Target, a bacterial BrnT family toxin: MNNKNKFEWDENKRQSNIDKHGIDFEDAIQIFEDRMRVEAPSSQKGEERYITFGVVNEVVLAVVYTNRNNVKRIISARVAHENERRIYYFQE

Starting binder, a nanobody: QVQLVESGGGLVQAGGSLRLSCAASGFTVISYIMYWYRQAPGKEREWVAAILRRGGGTEYADSVKGRFTISRDNAKNTVYLQMNSLKPEDTAVYYCYVYAGDHYWGQGTQVTVSA

In silico complex, binder last:
Amino acid sequence: MNNKNKFEWDENKRQSNIDKHGIDFEDAIQIFEDRMRVEAPSSQKGEERYITFGVVNEVVLAVVYTNRNNVKRIISARVAHENERRIYYFQE
Amino acid sequence: QVQLVESGGGLVQAGGSLRLSCAASGFTVISYIMYWYRQAPGKEREWVAAILRRGGGTEYADSVKGRFTISRDNAKNTVYLQMNSLKPEDTAVYYCYVYAGDHYWGQGTQVTVSA
């Protein structure tokens, strides 16, 4: 269930993310290995959420997560929008 | 260790200007992406501006382009938000933010723009 780097998710959310965005959370967590990834706060609905922009399999993704006791709970994963890709590529 | 302290907020009439400051400690501002966010009462926090690492430039939300300027003074380890042509819609608490190994927020500074 959990990856070596302490990730978790709701299985129904994982499946719906595949259906809606074509991205499996099991692949999306590779984003945290991108040393050039960009971290920012995300819009909040009750709990503090964060969004990461980074490359997975040559595509810039946006992954939304929250922190729970040193475990990252993945909430959604999608292809990054143009302005998000701009931030990622022009950070230098 | 990492701290962000905003200042420079206040009450100003529409059309006026303010400069906000974000004094940082525990990291060097030139090496990180620094952001300004704002939150009006009853609304979600929204992104305002970002200053990228050395050489990367700046980015702005559409609602503030041409009126707001983000900058930094590396010697003072401080990031600024110059706000010109202020509107009542700019009324909010303004926060600076950084990801430096973890997520850090300042305490915020209130900006109130009266008609």

The site spans the target's strand residues V38 to P41, S43, E48 and Y50, its helical residues N83, R86, I87 and F90, and its loop residues Q44, K45, Q91 and E92. The nanobody's CDR3 and framework meet the strands, while CDR2 faces the helical patch and the loop beyond. Numbering runs sequentially along each chain, without an antibody scheme.

All structures and binding changes here are a model's predictions, not observations. Each mutant is built on and compared with the working design, the best so far.

## Positions 35 and 56

Binder Y35, in CDR1, rests on target A40, while G56, in CDR2, grazes target F90, Q91 and E92. Do Y35F and G56P predict a stronger binder, a weaker one, or no change?

A stronger one, and both are kept. F35 still covers A40, P56 makes no lasting contact, and binder L52 gains target I87. A ring without a hydroxyl may suit alanine's nonpolar surface, though the pair cannot be separated here.

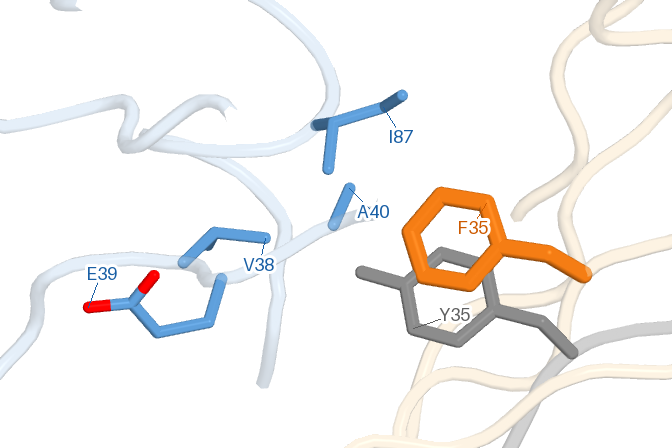
Y35F near target V38, E39, A40 and I87, with the old side chain gray, the new one orange and target residues blue. Only one of the repeated predictions is pictured each time, with dashes for its possible hydrogen bonds; the description keeps to bonds found in a majority of the models.

## Positions 59 and 97

Binder E59 touches target I87 and forms a salt bridge with R86. In CDR3, Y97 lies against target A40 and P41. Would you expect E59Y and Y97I to help the binder engage?

No, they are predicted to hinder it. The mutant has no reliable placement on the target. Tyrosine cannot balance R86's charge, a plausible cost, but Y97I may contribute.

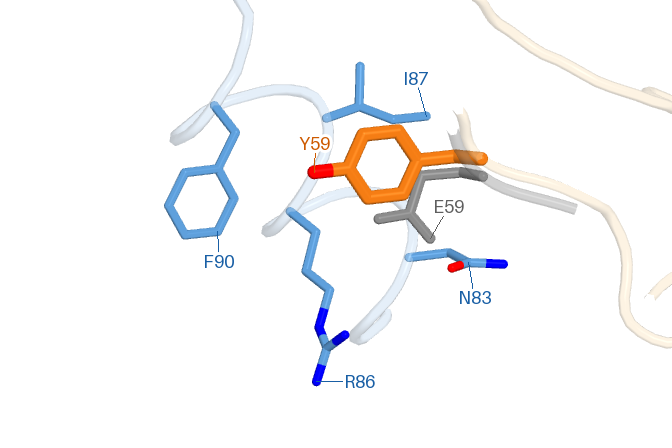
E59Y beside target N83, R86, I87 and F90.

## Positions 52, 97 and 99

Binder L52 contacts target I87, F90 and Q91, Y97 covers A40 and P41, and Y99 leans on E39. Are L52R, Y97P and Y99L good or bad for predicted binding?

Very bad, and the binding geometry becomes uncertain. Arginine brings charge to a largely nonpolar patch and proline may distort the start of CDR3, but no single cause is isolated.

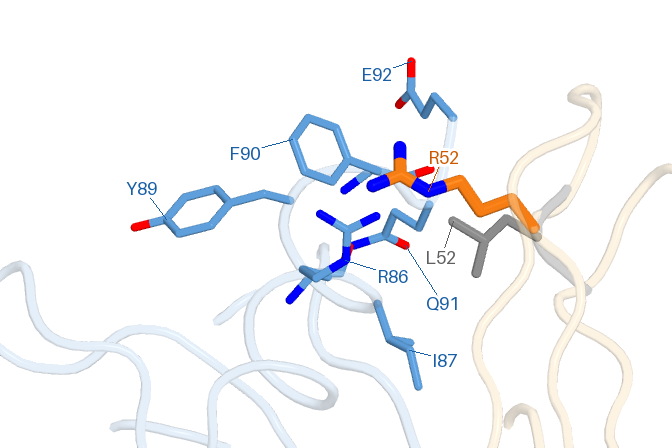
L52R, overlaid on the earlier design's pose, near target I87, F90 and Q91.

## Positions 35, 50 and 54

Binder F35 sits on target A40, while A50 and R54 only brush target I87 and E92, respectively. Are F35L, A50P and R54K enhancing, neutral or detrimental to modelled affinity?

Detrimental, with no trustworthy pose. Leucine may cover A40 less well than a ring, or proline may disturb the strand leading into CDR2.

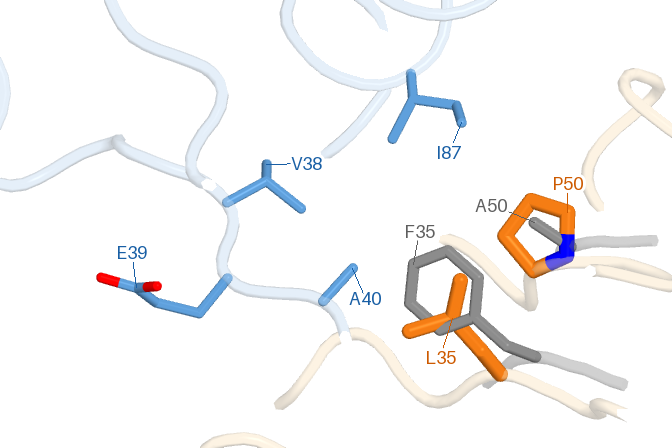
F35L and A50P near target V38, E39, A40 and I87.

## Position 97

Binder Y97 still spans target A40 and P41. How does Y97T alter predicted recognition of the target?

Recognition improves, and T97 joins the working design. Threonine touches only P41, while binder H103 gains A40. Removing the ring may let CDR3 settle against the strand. Smaller need not always be better, since isoleucine and proline here belonged to poorer mutants.

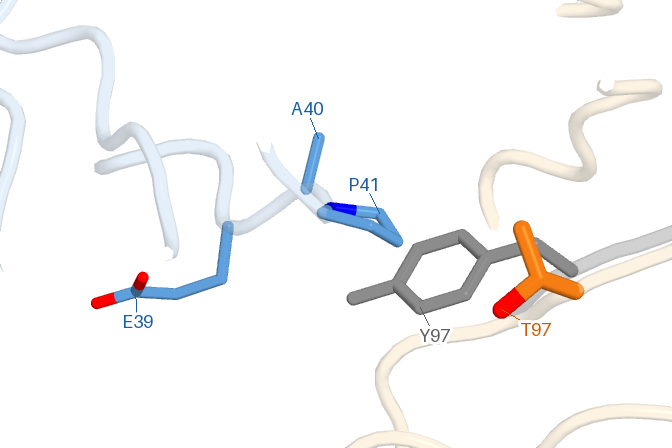
Y97T beside target E39, A40 and P41.

## Positions 32, 53 and 56

Binder R53 lies against target Q91, shares a backbone hydrogen bond with it, and forms a salt bridge with E92. Binder Y32 and P56 have no stable contacts. How is computed binding affected by Y32N, R53N and P56G?

Positively, so all three carry forward. N53 contacts E92 and hydrogen-bonds to its backbone, N32 stays clear, and the restored G56 skims F90. A short polar side chain may fit this loop well enough to offset the lost salt bridge, although the credit is shared.

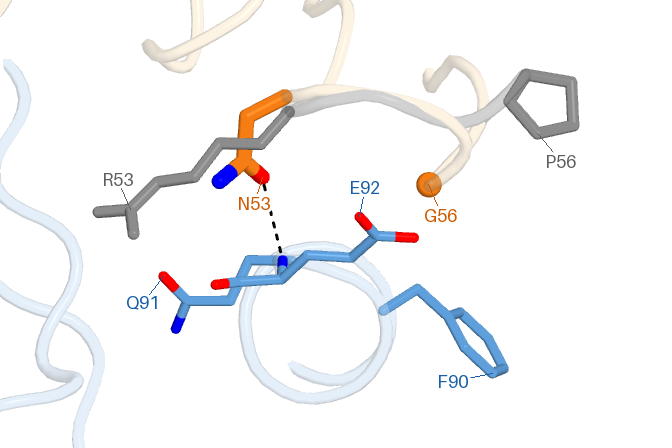
R53N and P56G near target F90, Q91 and E92.

## Positions 54, 99 and 103

Binder R54 touches target E92, Y99 touches E39, and H103 nestles against E39, A40 and Y50. Do R54T, Y99R and H103F strengthen predicted binding, weaken it, or leave it unchanged?

They weaken it. T54 hardly reaches E92, R99 meets E39 without forming a salt bridge, and F103 adds P41 to histidine's contacts. Losing arginine beside acidic E92 may outweigh the extra packing.

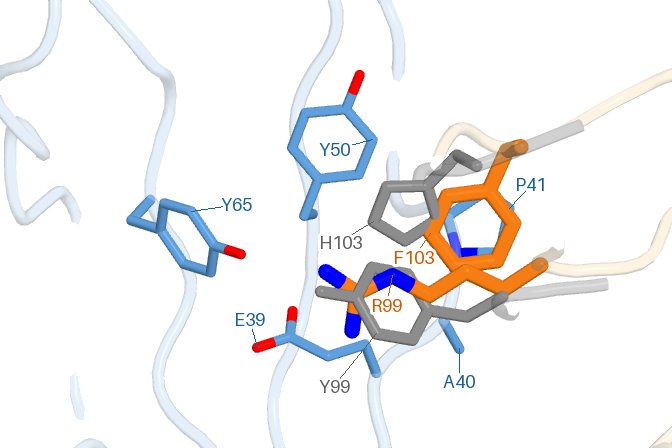
H103F and Y99R with target E39, A40, P41, Y50 and Y65.

## Positions 31, 35 and 53

Binder S31 has no regular partner, F35 covers target A40, and N53 bonds to the backbone of target E92. Should S31D, F35Y and N53R help the binder engage?

No, the prediction is poorer engagement. D31 stays unpartnered, Y35 adds a hydrogen bond to target E39's backbone, and R53 bonds to Q91 instead of E92. The new bonds may not repay the cost of taking polar groups out of water.

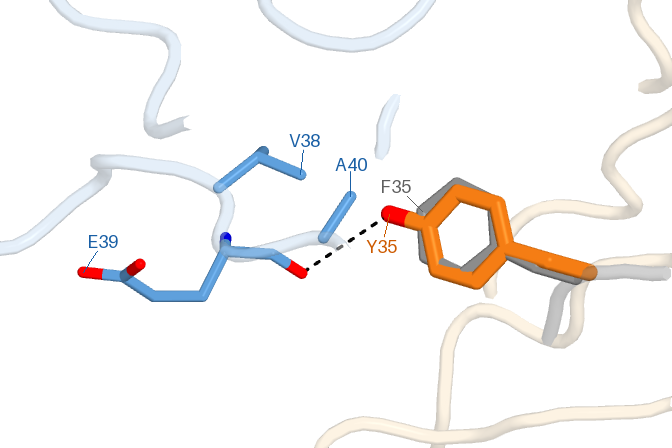
F35Y beside target V38, E39 and A40.

## Position 100

Binder A100, in CDR3, makes no sustained contact with the target. Is A100V good or bad for modelled binding?

Neither, and alanine stays. Valine also misses the target, so its extra bulk presumably has nothing to cover.

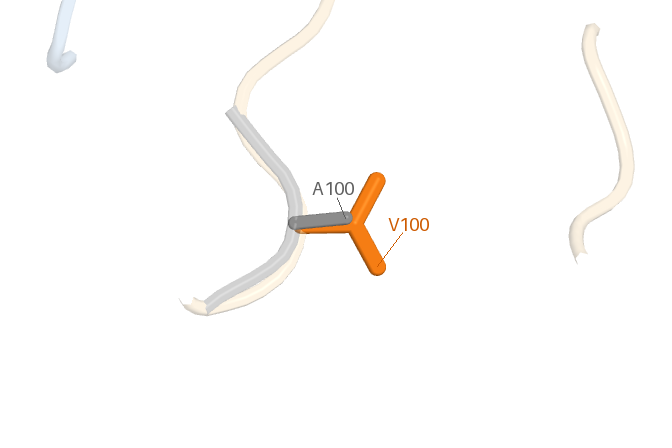
A100V, with no target residue close enough to draw.

## Positions 52 and 102

Binder L52 now lies against target I87 and F90, while D102 has no lasting contact. How would you classify the effect of L52N and D102S on predicted affinity?

Detrimental. N52 touches F90 and hydrogen-bonds to its backbone but loses I87, and S102 remains out of contact. An amide is probably a poor exchange for leucine's nonpolar packing in this setting.

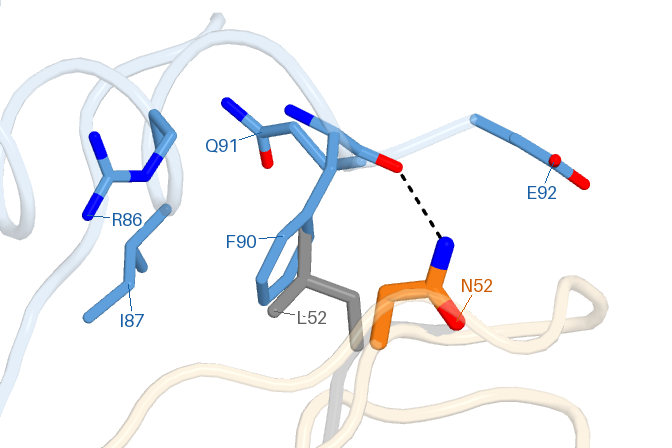
L52N near target R86, I87, F90, Q91 and E92.

## Position 52

Binder L52 remains on target I87 and F90. What does L52N alone do to modelled recognition?

Recognition worsens. Asparagine again bonds to F90's backbone and gives up I87. The previous decline therefore need not involve D102S, and uncovering I87 is a likely cost.

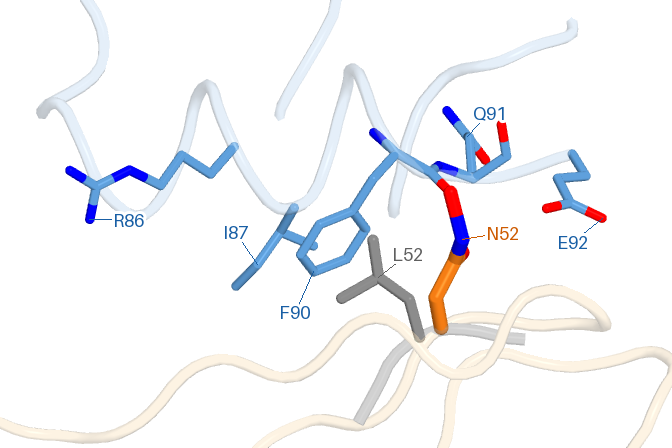
L52N as a single substitution, near target I87, F90 and Q91.

## Position 35

Binder F35 presses against target A40. How is predicted binding affected by F35Y alone?

Very negatively, and no dependable pose emerges. Only a hydroxyl has been added, which suggests that this design has little tolerance for extra bulk or polarity beside A40.

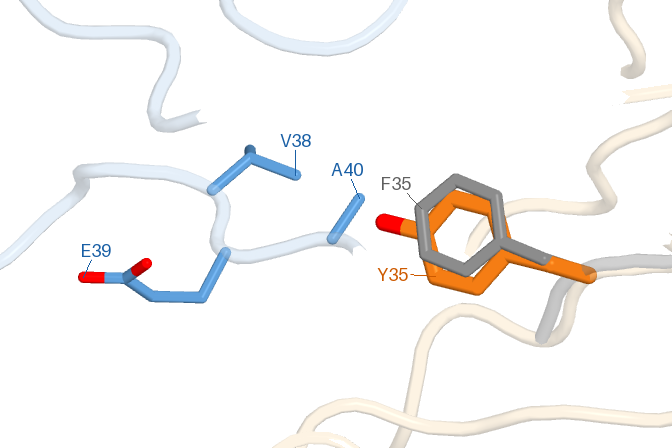
F35Y, overlaid on the earlier design's pose, beside target V38, E39 and A40.

## Positions 35, 52 and 53

Binder F35 covers target A40, L52 meets I87 and F90, and N53 holds the backbone of E92. Do F35P, L52N and N53H make the predicted binder stronger, weaker or no different?

Much weaker, with its placement unresolved. Proline removes the ring and may disrupt the binder's strand, on top of a substitution at 52 that is unfavorable alone. Histidine's part is unknown.

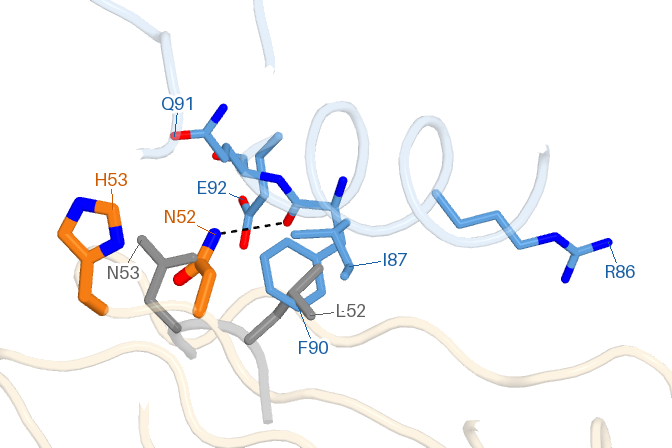
L52N and N53H near target I87, F90, Q91 and E92.

## Position 59

Binder E59 contacts target N83, R86 and I87, with a salt bridge to R86. Would you expect E59W to help engagement?

No, it is predicted to hinder it greatly. Tryptophan touches R86, I87 and F90, but the salt bridge disappears, as do binder W47's contact with target N83 and binder R45's bond to target S42. A large ring apparently cannot replace the charge pairing and may displace its neighbors.

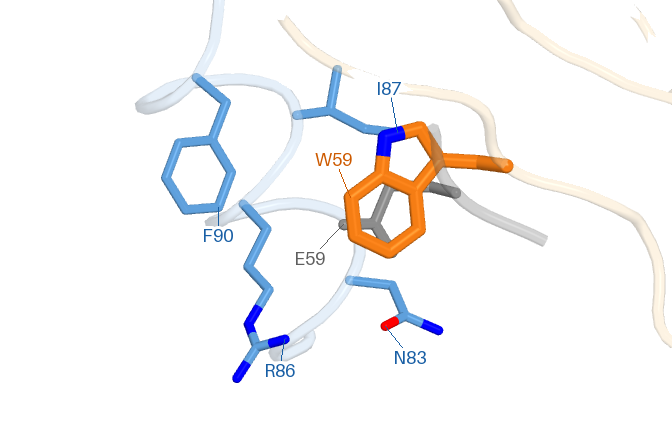
E59W against target N83, R86, I87 and F90.

## Positions 31, 52 and 58

Binder L52 rests on target I87 and F90, while S31 and T58 make no consistent contact. Are S31D, L52N and T58S good or bad for computed binding?

Good, and all three enter the working design. N52 now hydrogen-bonds to the backbone of target I87 and touches Q91, while binder I33 picks up I87, perhaps replacing leucine's packing. Since L52N alone was unfavorable, context matters. D31 and S58 still lack target partners, so the contacts do not explain their role.

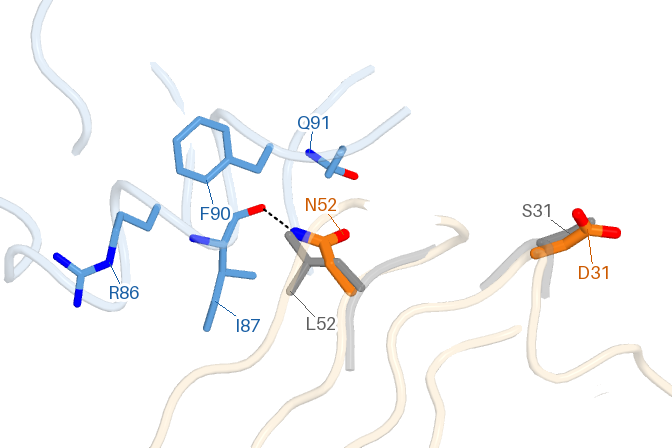
L52N and S31D with target R86, I87, F90 and Q91.

## Positions 33, 52 and 53

Binder I33 reaches target V38, I87 and Q91, while N52 and N53 bond to the backbones of target I87 and E92, respectively. Are I33V, N52P and N53L enhancing, neutral or detrimental to predicted affinity?

Strongly detrimental. The shorter V33 loses I87, P52 touches F90, and L53 touches Q91. Neither new CDR2 side chain can donate a hydrogen bond, and both backbone bonds vanish. These losses probably add up.

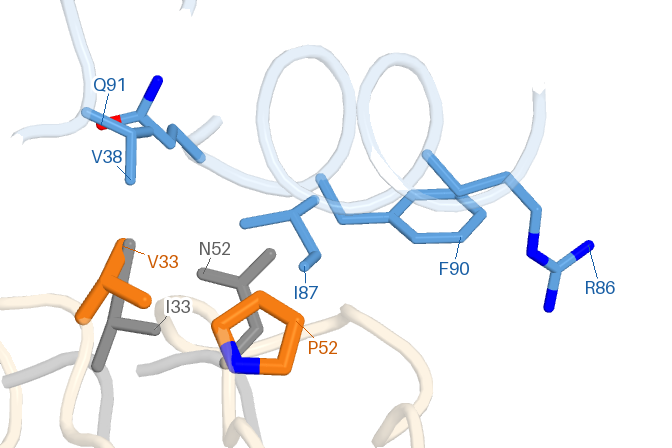
I33V and N52P near target V38, I87, F90 and Q91.

## Positions 53 and 59

Binder N53 bonds to target E92's backbone, and E59 pairs with target R86 while touching N83 and I87. How do N53F and E59D alter modelled recognition?

It worsens sharply, leaving no credible pose. Phenylalanine lacks asparagine's amide, and aspartate keeps the charge but may be too short to reach R86. Either could be responsible.

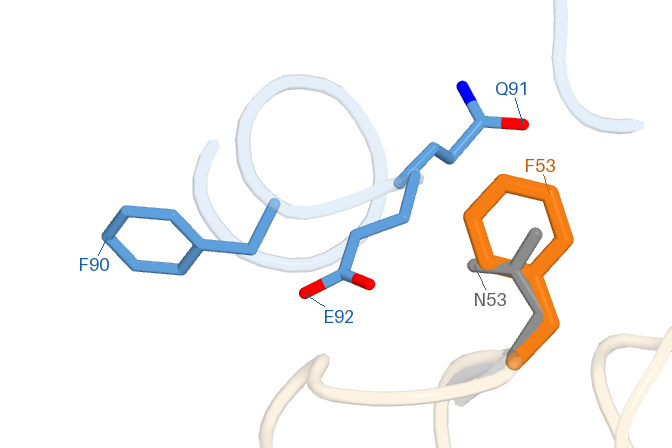
N53F, overlaid on the earlier design's pose, near target F90, Q91 and E92.

## Position 100 again

Binder A100 still has no steady partner. How is predicted binding affected by A100V in the current working design?

It isn't, really, and alanine is retained. Valine again stays clear of the target, suggesting that this position lies outside the interface.

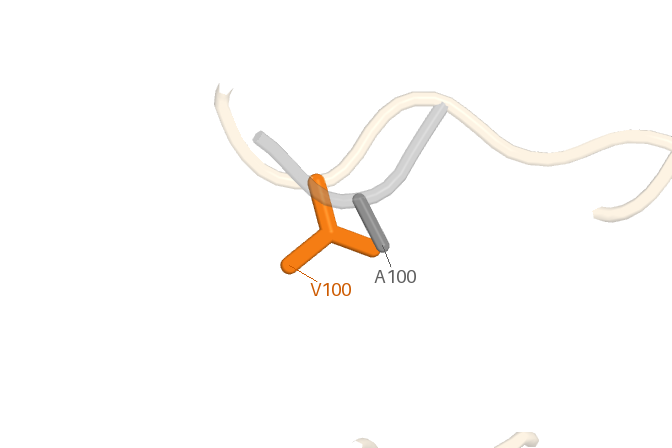
A100V, with no target residue within drawing range.

## Positions 33, 53 and 97

Binder I33 contacts target V38, I87 and Q91, N53 bonds to E92's backbone, and T97 sits on P41. Do I33L, N53G and T97V predict a stronger binder, a weaker one, or no change?

A far weaker one, whose position on the target is uncertain. Leucine branches differently, glycine loses the amide, and valine swaps a hydroxyl for a methyl. Shape and polarity may both matter, but these effects are not separated.

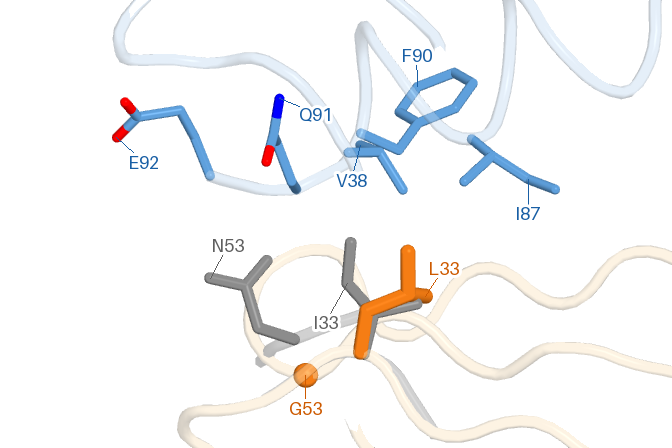
I33L and N53G near target V38, I87, F90, Q91 and E92.

## The resulting design

The best design overall carries S31D, Y32N, Y35F, L52N, R53N, T58S and Y97T. It is predicted to bind far better than the start, with a confidently modelled interface.

Its sequence: QVQLVESGGGLVQAGGSLRLSCAASGFTVIDNIMFWYRQAPGKEREWVAAINNRGGGSEYADSVKGRFTISRDNAKNTVYLQMNSLKPEDTAVYYCTVYAGDHYWGQGTQVTVSA

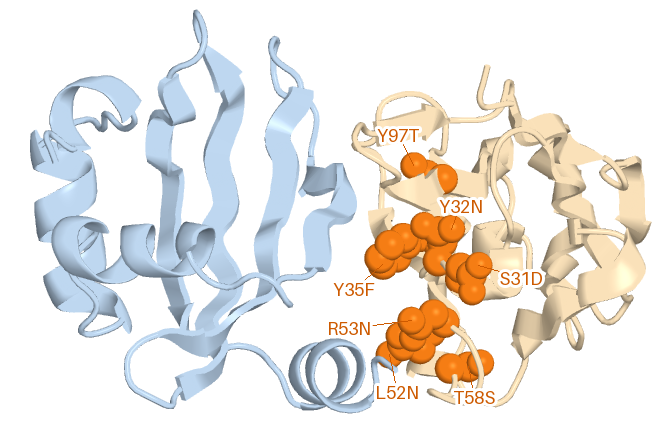
The whole final complex, with the target pale blue, the binder pale orange and side chains that differ from the start as orange spheres.

## What this target wants

Along the target's strands, the predictions favor phenylalanine at binder 35 over target A40, and a compact threonine at binder 97 beside target P41. Binder Y37 and W105 also meet P41, Y99 and H103 cover target E39, and R45 pairs with target E48, though none of these is tested alone.

At the helical patch and its loop, they favor glutamate at binder 59 opposite target R86, and nonpolar cover for target I87, supplied by binder I33 in the best design. Asparagines at binder 52 and 53 bond to the target's backbone, with binder R54 alongside target E92. N52 is favored only together with D31 and S58. Without that pair, leucine does better.

The clearest things to avoid are tyrosine at binder 35 or 97 and tryptophan at 59. Mutants that introduce proline at 35, 50, 52 or 97, or replace N53, also fare worse, though always with other substitutions. Valine at binder 100 offers no predicted gain.